The target was a response regulator receiver domain protein from Streptococcus.

Target sequence: MYSIMIVEDEYLVRQGISSLVDFKKFDMQVIGEAENGIEAWEKIQAECPDIILTDINMPQMNGIKLAQLAREQYPQLHIIFLTGYDDFDYALSAVKLGADDYLLKPFSREDVEAMLIKVKKNWIRKRNSNKCMS

Starting minibinder: SEREELEREIKELGEEIKELRKEKNLDDEDSVRGVKFEMEDGTQVVLFYNKKGKPSPLFKIDAEDLITLLKEYLEKLKKQ

Structure prediction before any mutation:
Amino acid sequence: MYSIMIVEDEYLVRQGISSLVDFKKFDMQVIGEAENGIEAWEKIQAECPDIILTDINMPQMNGIKLAQLAREQYPQLHIIFLTGYDDFDYALSAVKLGADDYLLKPFSREDVEAMLIKVKKNWIRKRNSNKCMS
Amino acid sequence: SEREELEREIKELGEEIKELRKEKNLDDEDSVRGVKFEMEDGTQVVLFYNKKGKPSPLFKIDAEDLITLLKEYLEKLKKQ
């Protein structure tokens, strides 16, 4: 079962994701939530998840900086950015360097679920590729 | 109509949340922090939050699911 942390400073968005998405349907479980990048980084160091869903535009430590720190120490961590139209070019530059995924706001439960399916498929393919190395 | 009933309930919950936040000095000028009804196909709505700087569209949600979240938020506020 894959673990997910949700990093979002707005209560209704954070609860909307954690309450409405059926993570168990995708063999996934939310193991933590955070309201900002500093809290998230502390929790990641205590319990590293398999996936982070993180807002980009957060106070104190933004999602790009969080992703940079987390990737350096946890290279297998998959990071999905929650980005608004205003943040898109900034997020795209960061993703190009890291090859992660993003969800463009506004997003729905269905958009989150489609992304989780995509991430799960990529993990299965990557593991099978590694097994088949000659 | 069913749509009109859902819209009215969301508006009423939003006003109740706004009043309770004022009573608790949470200083939020918007009822649900800038929630807007954008009539989409079916009963979906778009949540907007007034983040510092620019307001931005955040999340698309069915009206019934939004009502559930608003009720949960209202109960959280009552507990302080």
């Amino acid at each position: 079962m894959y673990s997910i942390m949700i990093v979002e400073d707005e209560y209704l968005v954070r609860q909307g994701i954690s309450s409405l998405v059926d993570f168990k349907k995708f063999d996934m479980q939310v193991i933590g939530e955070a309201e900002n990048g500093i809290e998230a980084w502390e929790k990641i160091q205590a319990e590293c998840p398999d996936i982070i869903l993180t807002d980009i535009n957060m106070p104190q430590m933004n999602g790009i900086k969080l992703a940079q720190l987390a990737r350096e120490q946890y290279p297998q961590l998959h990071i999905i950015f929650l980005t608004g139209y205003d943040d898109f070019d900034y997020a795209l530059s960061a993703v190009k360097l890291g090859a992660d995924d993003y969800l463009l706001k506004p997003f729905s439960r269905e958009d989150v679920e489609a992304m989780l399916i995509k991430v799960k498929k990529n993990w299965i393919r990557k593991r099978n590729s590694n097994k088949c190395m000659s | 109509s069913e749509r009109e009933e859902l819209e009215r309930e969301i508006k009423e919950l939003g006003e109740e949340i706004k009043e309770l936040r004022k009573e608790k000095n949470l200083d939020d000028e918007d009822s649900v922090r800038g929630v807007k009804f954008e009539m989409e196909d079916g009963t979906q709505v778009v949540l907007f939050y007034n983040k510092k700087g620019k307001p931005s569209p955040l999340f698309k949600i069915d009206a019934e699911d939004l009502i559930t979240l608003l009720k949960e938020y209202l109960e959280k506020l009552k507990k302080q």

All structures and binding outcomes here were predicted from modelled interfaces, not measured.

## Mutant 1

Y49→R replaced a tyrosine on the binder's second strand that lay against target E10. When it was introduced into the starting design, predicted binding improved greatly.

R49 formed salt bridges with target D9, E10 and D55. Matching this acidic cluster probably outweighed both the nearby positive charge of target K105 and the loss of binder R33's bridge to E10. This mutant became the baseline.

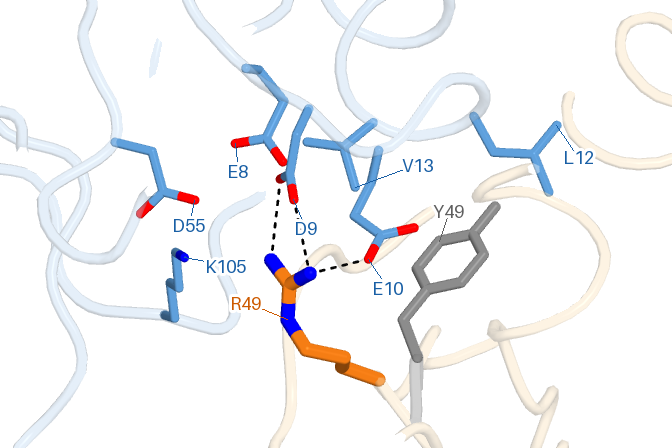
Y49→R, with the old side chain gray, the new one orange and target residues, including D9, E10 and D55, blue. In every panel, a dashed line is a polar contact in that particular model; the text follows the consensus of the predictions, so the two can differ.

## Mutant 2

In N25→G + S31→G + L74→I + K76→Y, loop residue S31 had touched target E10 and hydrogen-bonded to the backbone of target Y11, which K76 grazed. N25 and L74 had no lasting contacts. The sequence containing these substitutions was predicted to bind about as tightly as the baseline, which was kept.

G31 only brushed E10, while Y76 settled against Y11, so a small loss and gain may have cancelled.

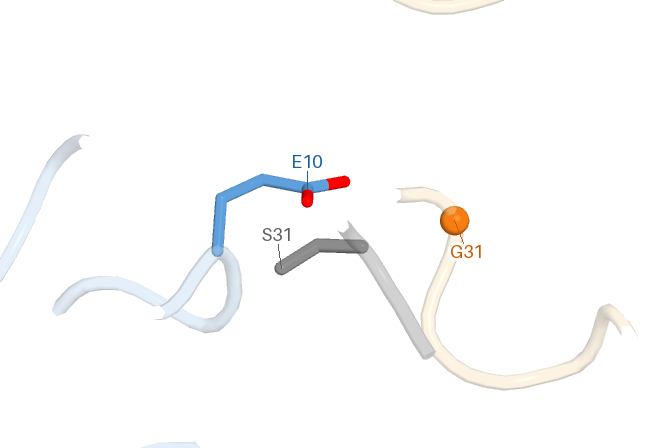
S31→G beside target E10, with the old binder laid onto the new pose.

## Mutant 3

V32→I + R49→F + D65→S changed residues touching target L12, the acidic cluster and L20, respectively. Applied to the baseline, they yielded a far looser predicted binder.

I32 and S65 kept their contacts, but F49 found no stable partner. Losing the arginine's salt bridges was the likeliest cause, though it was not tested alone.

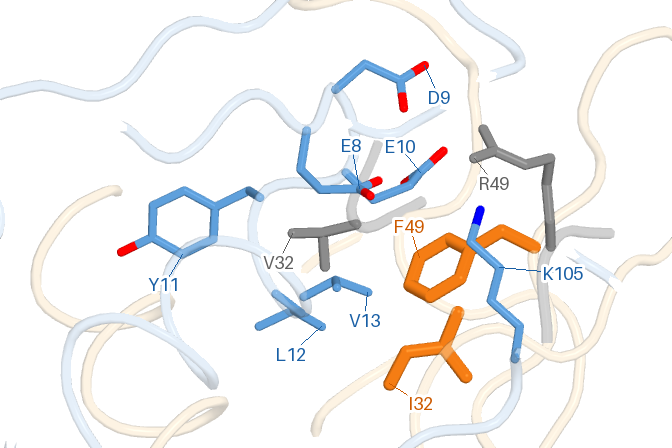
R49→F and V32→I near target D9, E10 and L12.

## Mutant 4

In I17→V + V35→P + K51→R + K76→Y, V35 had grazed target E10 and K76 target Y11, while I17 and K51 had no lasting contacts. The set made the binder tighter in the prediction and became the baseline.

P35 took over from binder V32 against target L12, R51 bridged to target D9, and Y76 lay against Y11. No single substitution could be credited, and K76→Y had already appeared in a neutral mutant.

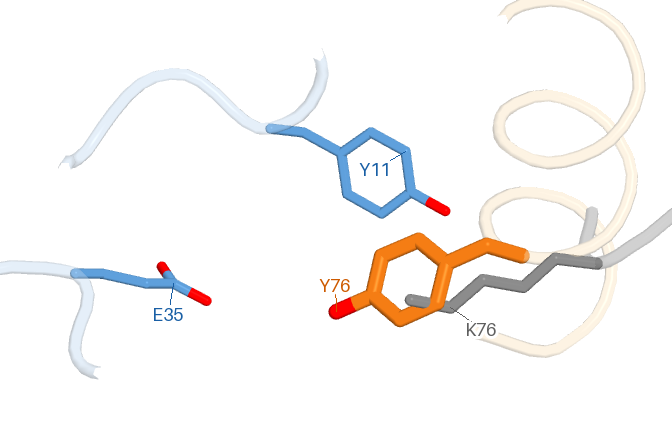
K76→Y with target Y11 and E35.

## Mutant 5

F59→Y + K60→Q + L69→N + Y76→M altered the binder's third strand and second helix. F59 had rested on target G16, F107 and S108, and K60 had touched S108 and paired backbones with F107. L69 had met target Q15, and Y76 target Y11. The binder ended up far worse in predicted binding.

No reliable bound arrangement emerged, so contacts could not explain the drop.

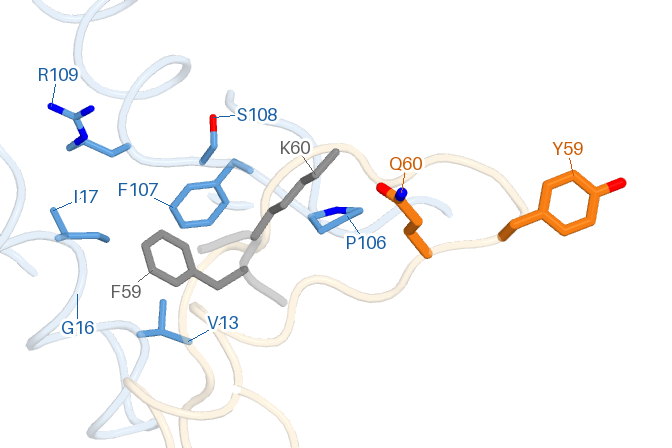
F59→Y and K60→Q laid onto the earlier pose, near target G16, F107 and S108.

## Mutant 6

In L58→E + K60→N + E72→Y, L58 had contacted target E10, V13 and K105, K60 had held target F107 and S108, and E72 had grazed target Y11. When these entered the baseline, predicted binding declined sharply.

N60 kept the backbone hydrogen bond. E58 bridged to K105 but sat near target E8 and D55, and binder R49 and R51 each lost a salt bridge. Repulsion from the acidic cluster plausibly contributed.

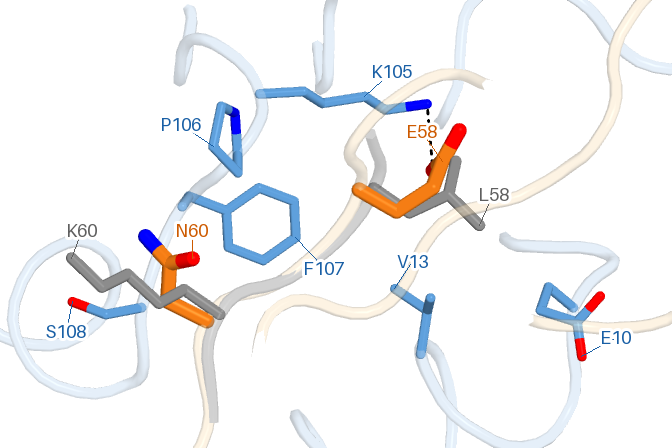
L58→E and K60→N near target V13, K105 and F107.

## Mutant 7

R49→F + F59→Y + Y73→E replaced the arginine bridging target E8, D9, E10 and D55, the phenylalanine on target G16, F107 and S108, and a helix tyrosine on target Y11 and L12. This sequence was predicted to bind far more loosely.

The binder could not be placed with confidence, leaving the cause open. R49→F and F59→Y had each appeared in an earlier losing set.

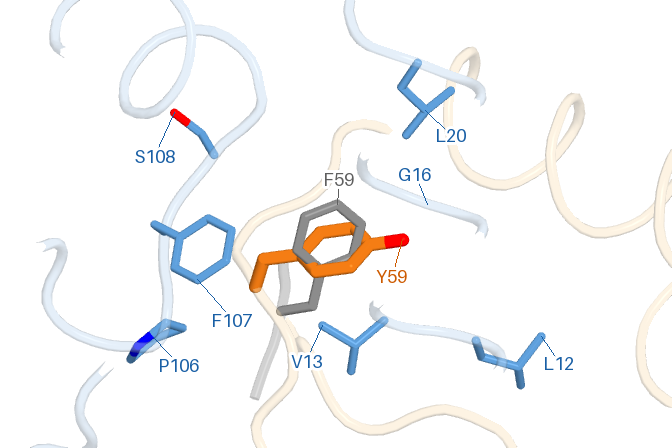
F59→Y among target G16, L20, F107 and S108.

## Mutant 8

L70→D changed a second-helix leucine that rested on target L12. Applied alone, it yielded a much looser binder in the model.

D70 scarcely reached L12, and binder P35 and F37 lost their contacts with it too. A short, charged side chain probably disrupted the hydrophobic group surrounding that target leucine.

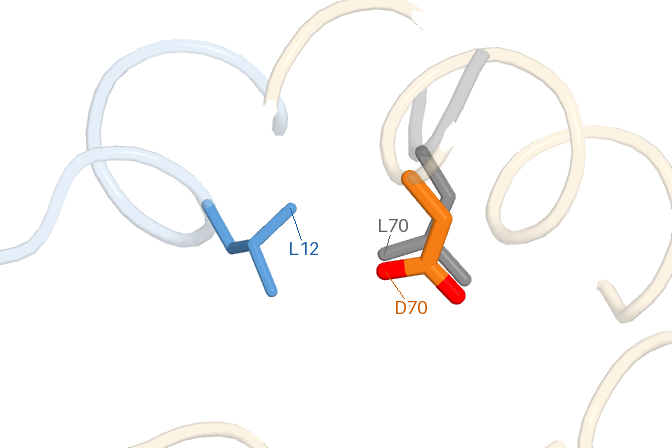
L70→D beside target L12.

## Mutant 9

K60→W replaced the strand lysine that touched target S108 and shared a backbone hydrogen bond with target F107. It was predicted to make the binder far looser than the baseline.

W60 kept that bond and lay against target P106, F107 and S108, yet binder R49 lost its bridge to target D55. The bulky ring may have disturbed the fit, though the local contacts did not explain so large a drop.

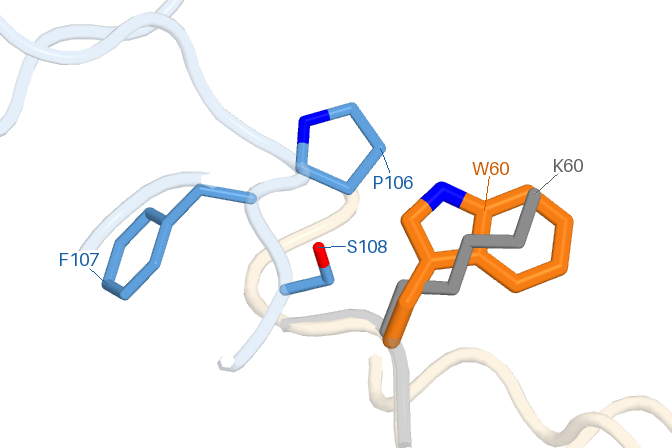
K60→W with target P106, F107 and S108.

## Mutant 10

In P35→M + F59→E + D65→M + L69→W, P35 had touched target L12, and F59 target G16, F107 and S108. On the helix, D65 had met target L20, and L69 target Q15. The binder ended up with much worse computed binding.

The complex was too uncertain to read contacts from. Burying a charge in place of F59 could have been costly, but the other substitutions might also have mattered.

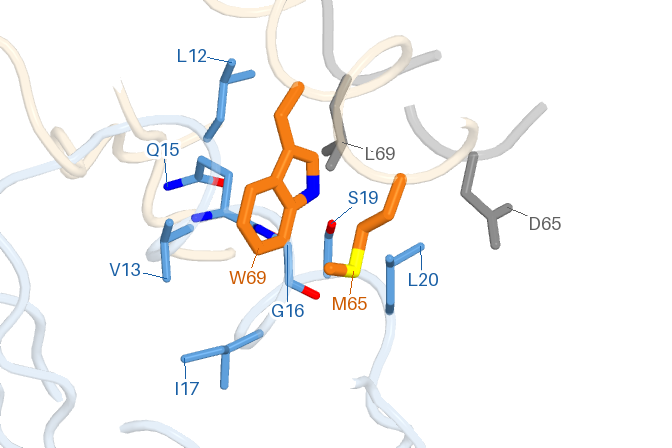
L69→W and D65→M laid onto the earlier pose, near target Q15, G16 and L20.

## Mutant 11

F37→I + R51→F + P57→Y changed residues that touched target L12, bridged to target D9 and rested on target P106, respectively. When they were introduced, predicted binding fell steeply.

The binder shifted on the target. I37 left L12, F51 met the target's P59, and Y57 stayed on P106. Binder R49 lost its bridges to target E8 and D9, suggesting that the shift weakened both charge pairing and hydrophobic packing.

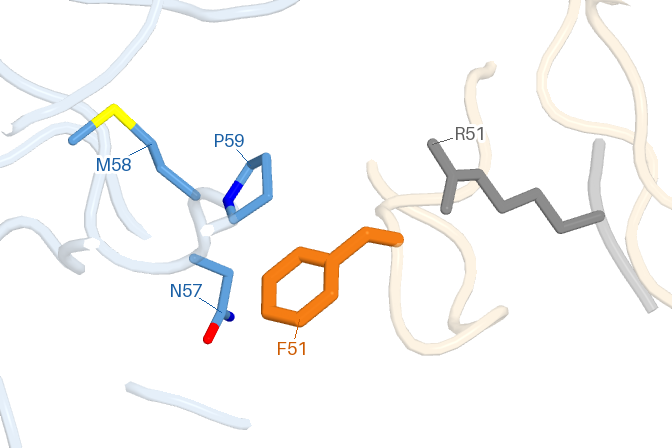
R51→F near target N57, M58 and P59, with the old binder laid onto the new pose.

## Mutant 12

R51→T removed the loop arginine that bridged to target D9. The sequence containing it bound with essentially unchanged tightness in the model, and the baseline kept R51.

T51 made no lasting contact. The bridge therefore seemed dispensable, perhaps because binder R49 already engaged D9.

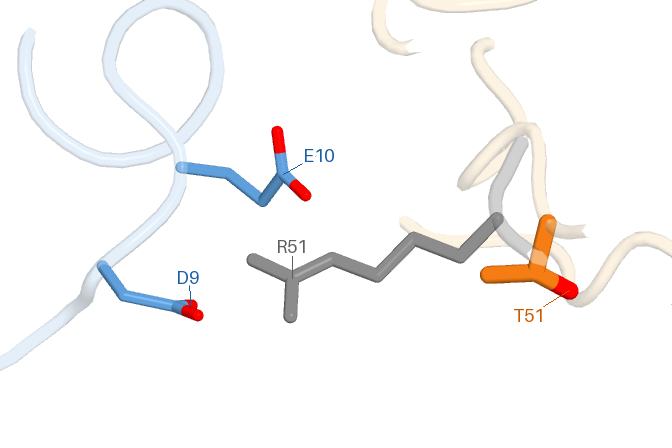
R51→T near target D9 and E10.

## Mutant 13

P35→R + R51→N + P57→D + Y76→H replaced the partners of target L12, D9, P106 and Y11, respectively. Together they yielded a far looser predicted binder.

D57 and H76 kept their contacts, whereas R35 and N51 did not. Binder F37 also left L12, and R49 lost its bridges to target E8 and D55. These wider losses probably mattered more than the dispensable bridge at position 51.

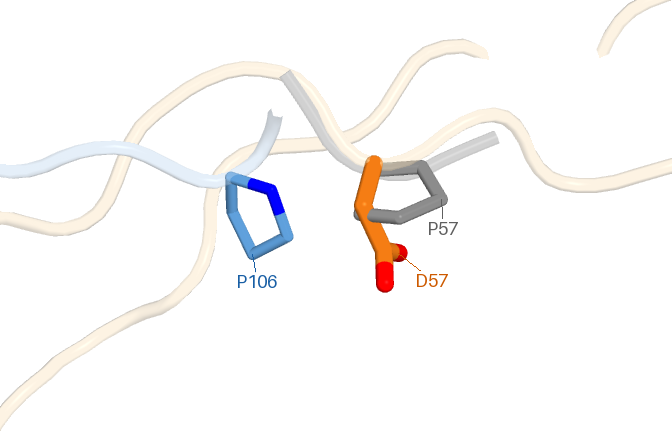
P57→D beside target P106.

## Mutant 14

Y73→G removed a helix side chain that covered target Y11 and L12. It was expected to make the binder looser than the baseline.

G73 only grazed Y11, binder P35 left L12, and R49 lost hold of target E10. The missing aromatic surface likely explained the decline, and glycine may also have destabilized the helix.

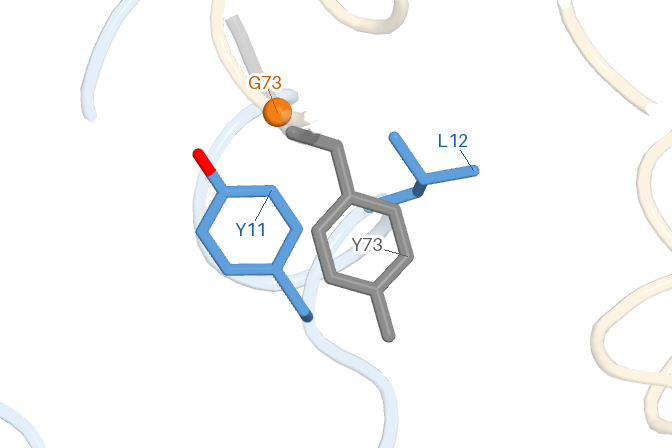
Y73→G with target Y11 and L12.

## Mutant 15

In F37→Y + R49→Q + D65→E + Y73→Q, F37 had touched target L12, R49 the acidic cluster, D65 target L20, and Y73 target Y11 and L12. The binder ended up binding worse in the prediction.

Q49 hydrogen-bonded to target D55 and K105, and E65 gained a bridge to target R109, but neither Y37 nor Q73 held L12. The new polar contacts apparently could not replace the lost packing and arginine bridges.

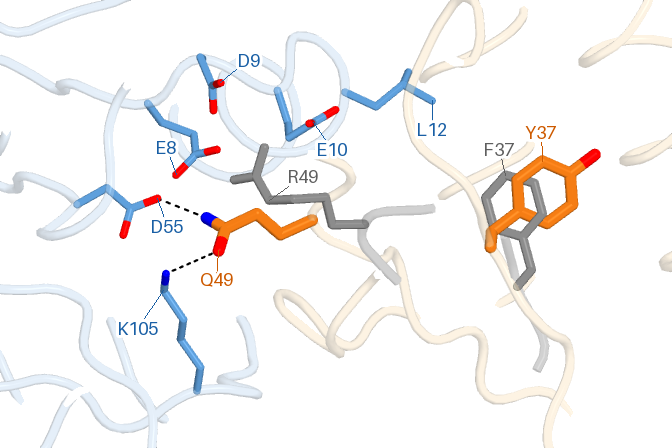
R49→Q and F37→Y near target L12, D55 and K105.

## Mutant 16

In T43→N + F48→Y + I61→Y, only I61, on the third strand, had a lasting contact, with target L20. When these were introduced, predicted binding improved, and the mutant became the baseline.

Y61 lay against target L12 and hydrogen-bonded to its backbone, while binder L69 took up L20 and F59 gained target V13. Binder P35 and R51 lost their contacts. Since N43 and Y48 had no steady target partners, Y61 was the plausible contributor, though it was not isolated.

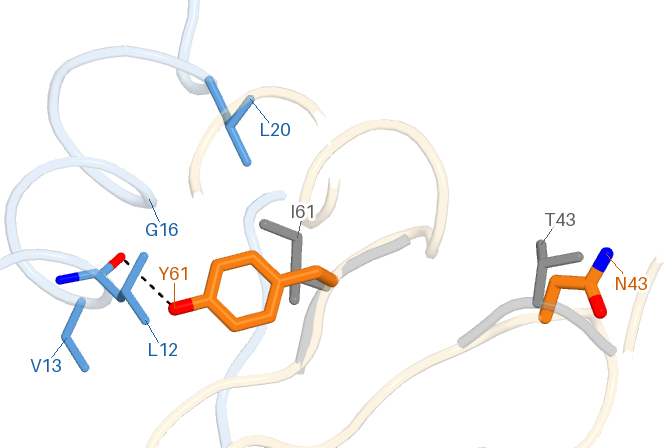
I61→Y and T43→N, with target L12, V13, G16 and L20.

## Final design and target preferences

The best design carried I17→V + V35→P + T43→N + F48→Y + Y49→R + K51→R + I61→Y + K76→Y. It had a confidently modelled interface and was predicted to bind far better than the start.

Final sequence: SEREELEREIKELGEEVKELRKEKNLDDEDSVRGPKFEMEDGNQVVLYRNRKGKPSPLFKYDAEDLITLLKEYLEYLKKQ

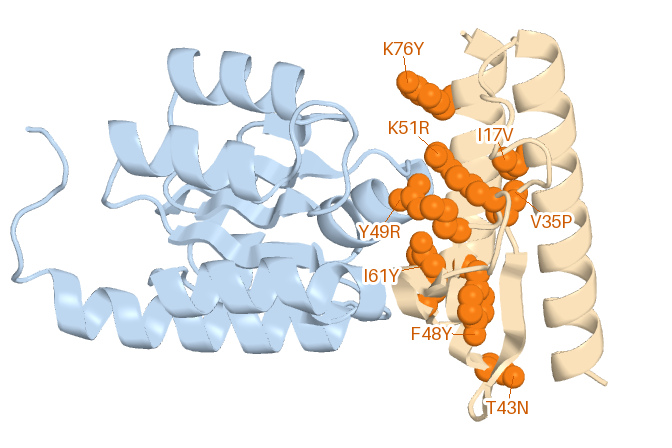
The final complex, with the target pale blue, the binder pale orange and side chains that differ from the start as orange spheres.

The predictions most clearly favored arginine at binder position 49, facing target E8, D9, E10 and D55. A second arginine at 51 was optional. They also favored hydrophobic and aromatic cover for target Y11 and L12. Single substitutions supported binder L70 and Y73 there, while evidence for F37, Y61 and Y76 came only from combinations. Along the binder's third strand, the best design kept nonpolar L58 and F59 against target V13, and K60 paired by its backbone with target F107.

The predictions disfavored aspartate at 70, glycine at 73 and tryptophan at 60, despite the tryptophan's added contacts. With less certainty, since these changes came in sets, they also argued against removing the charge at 49, placing an acid at 58 or replacing F59.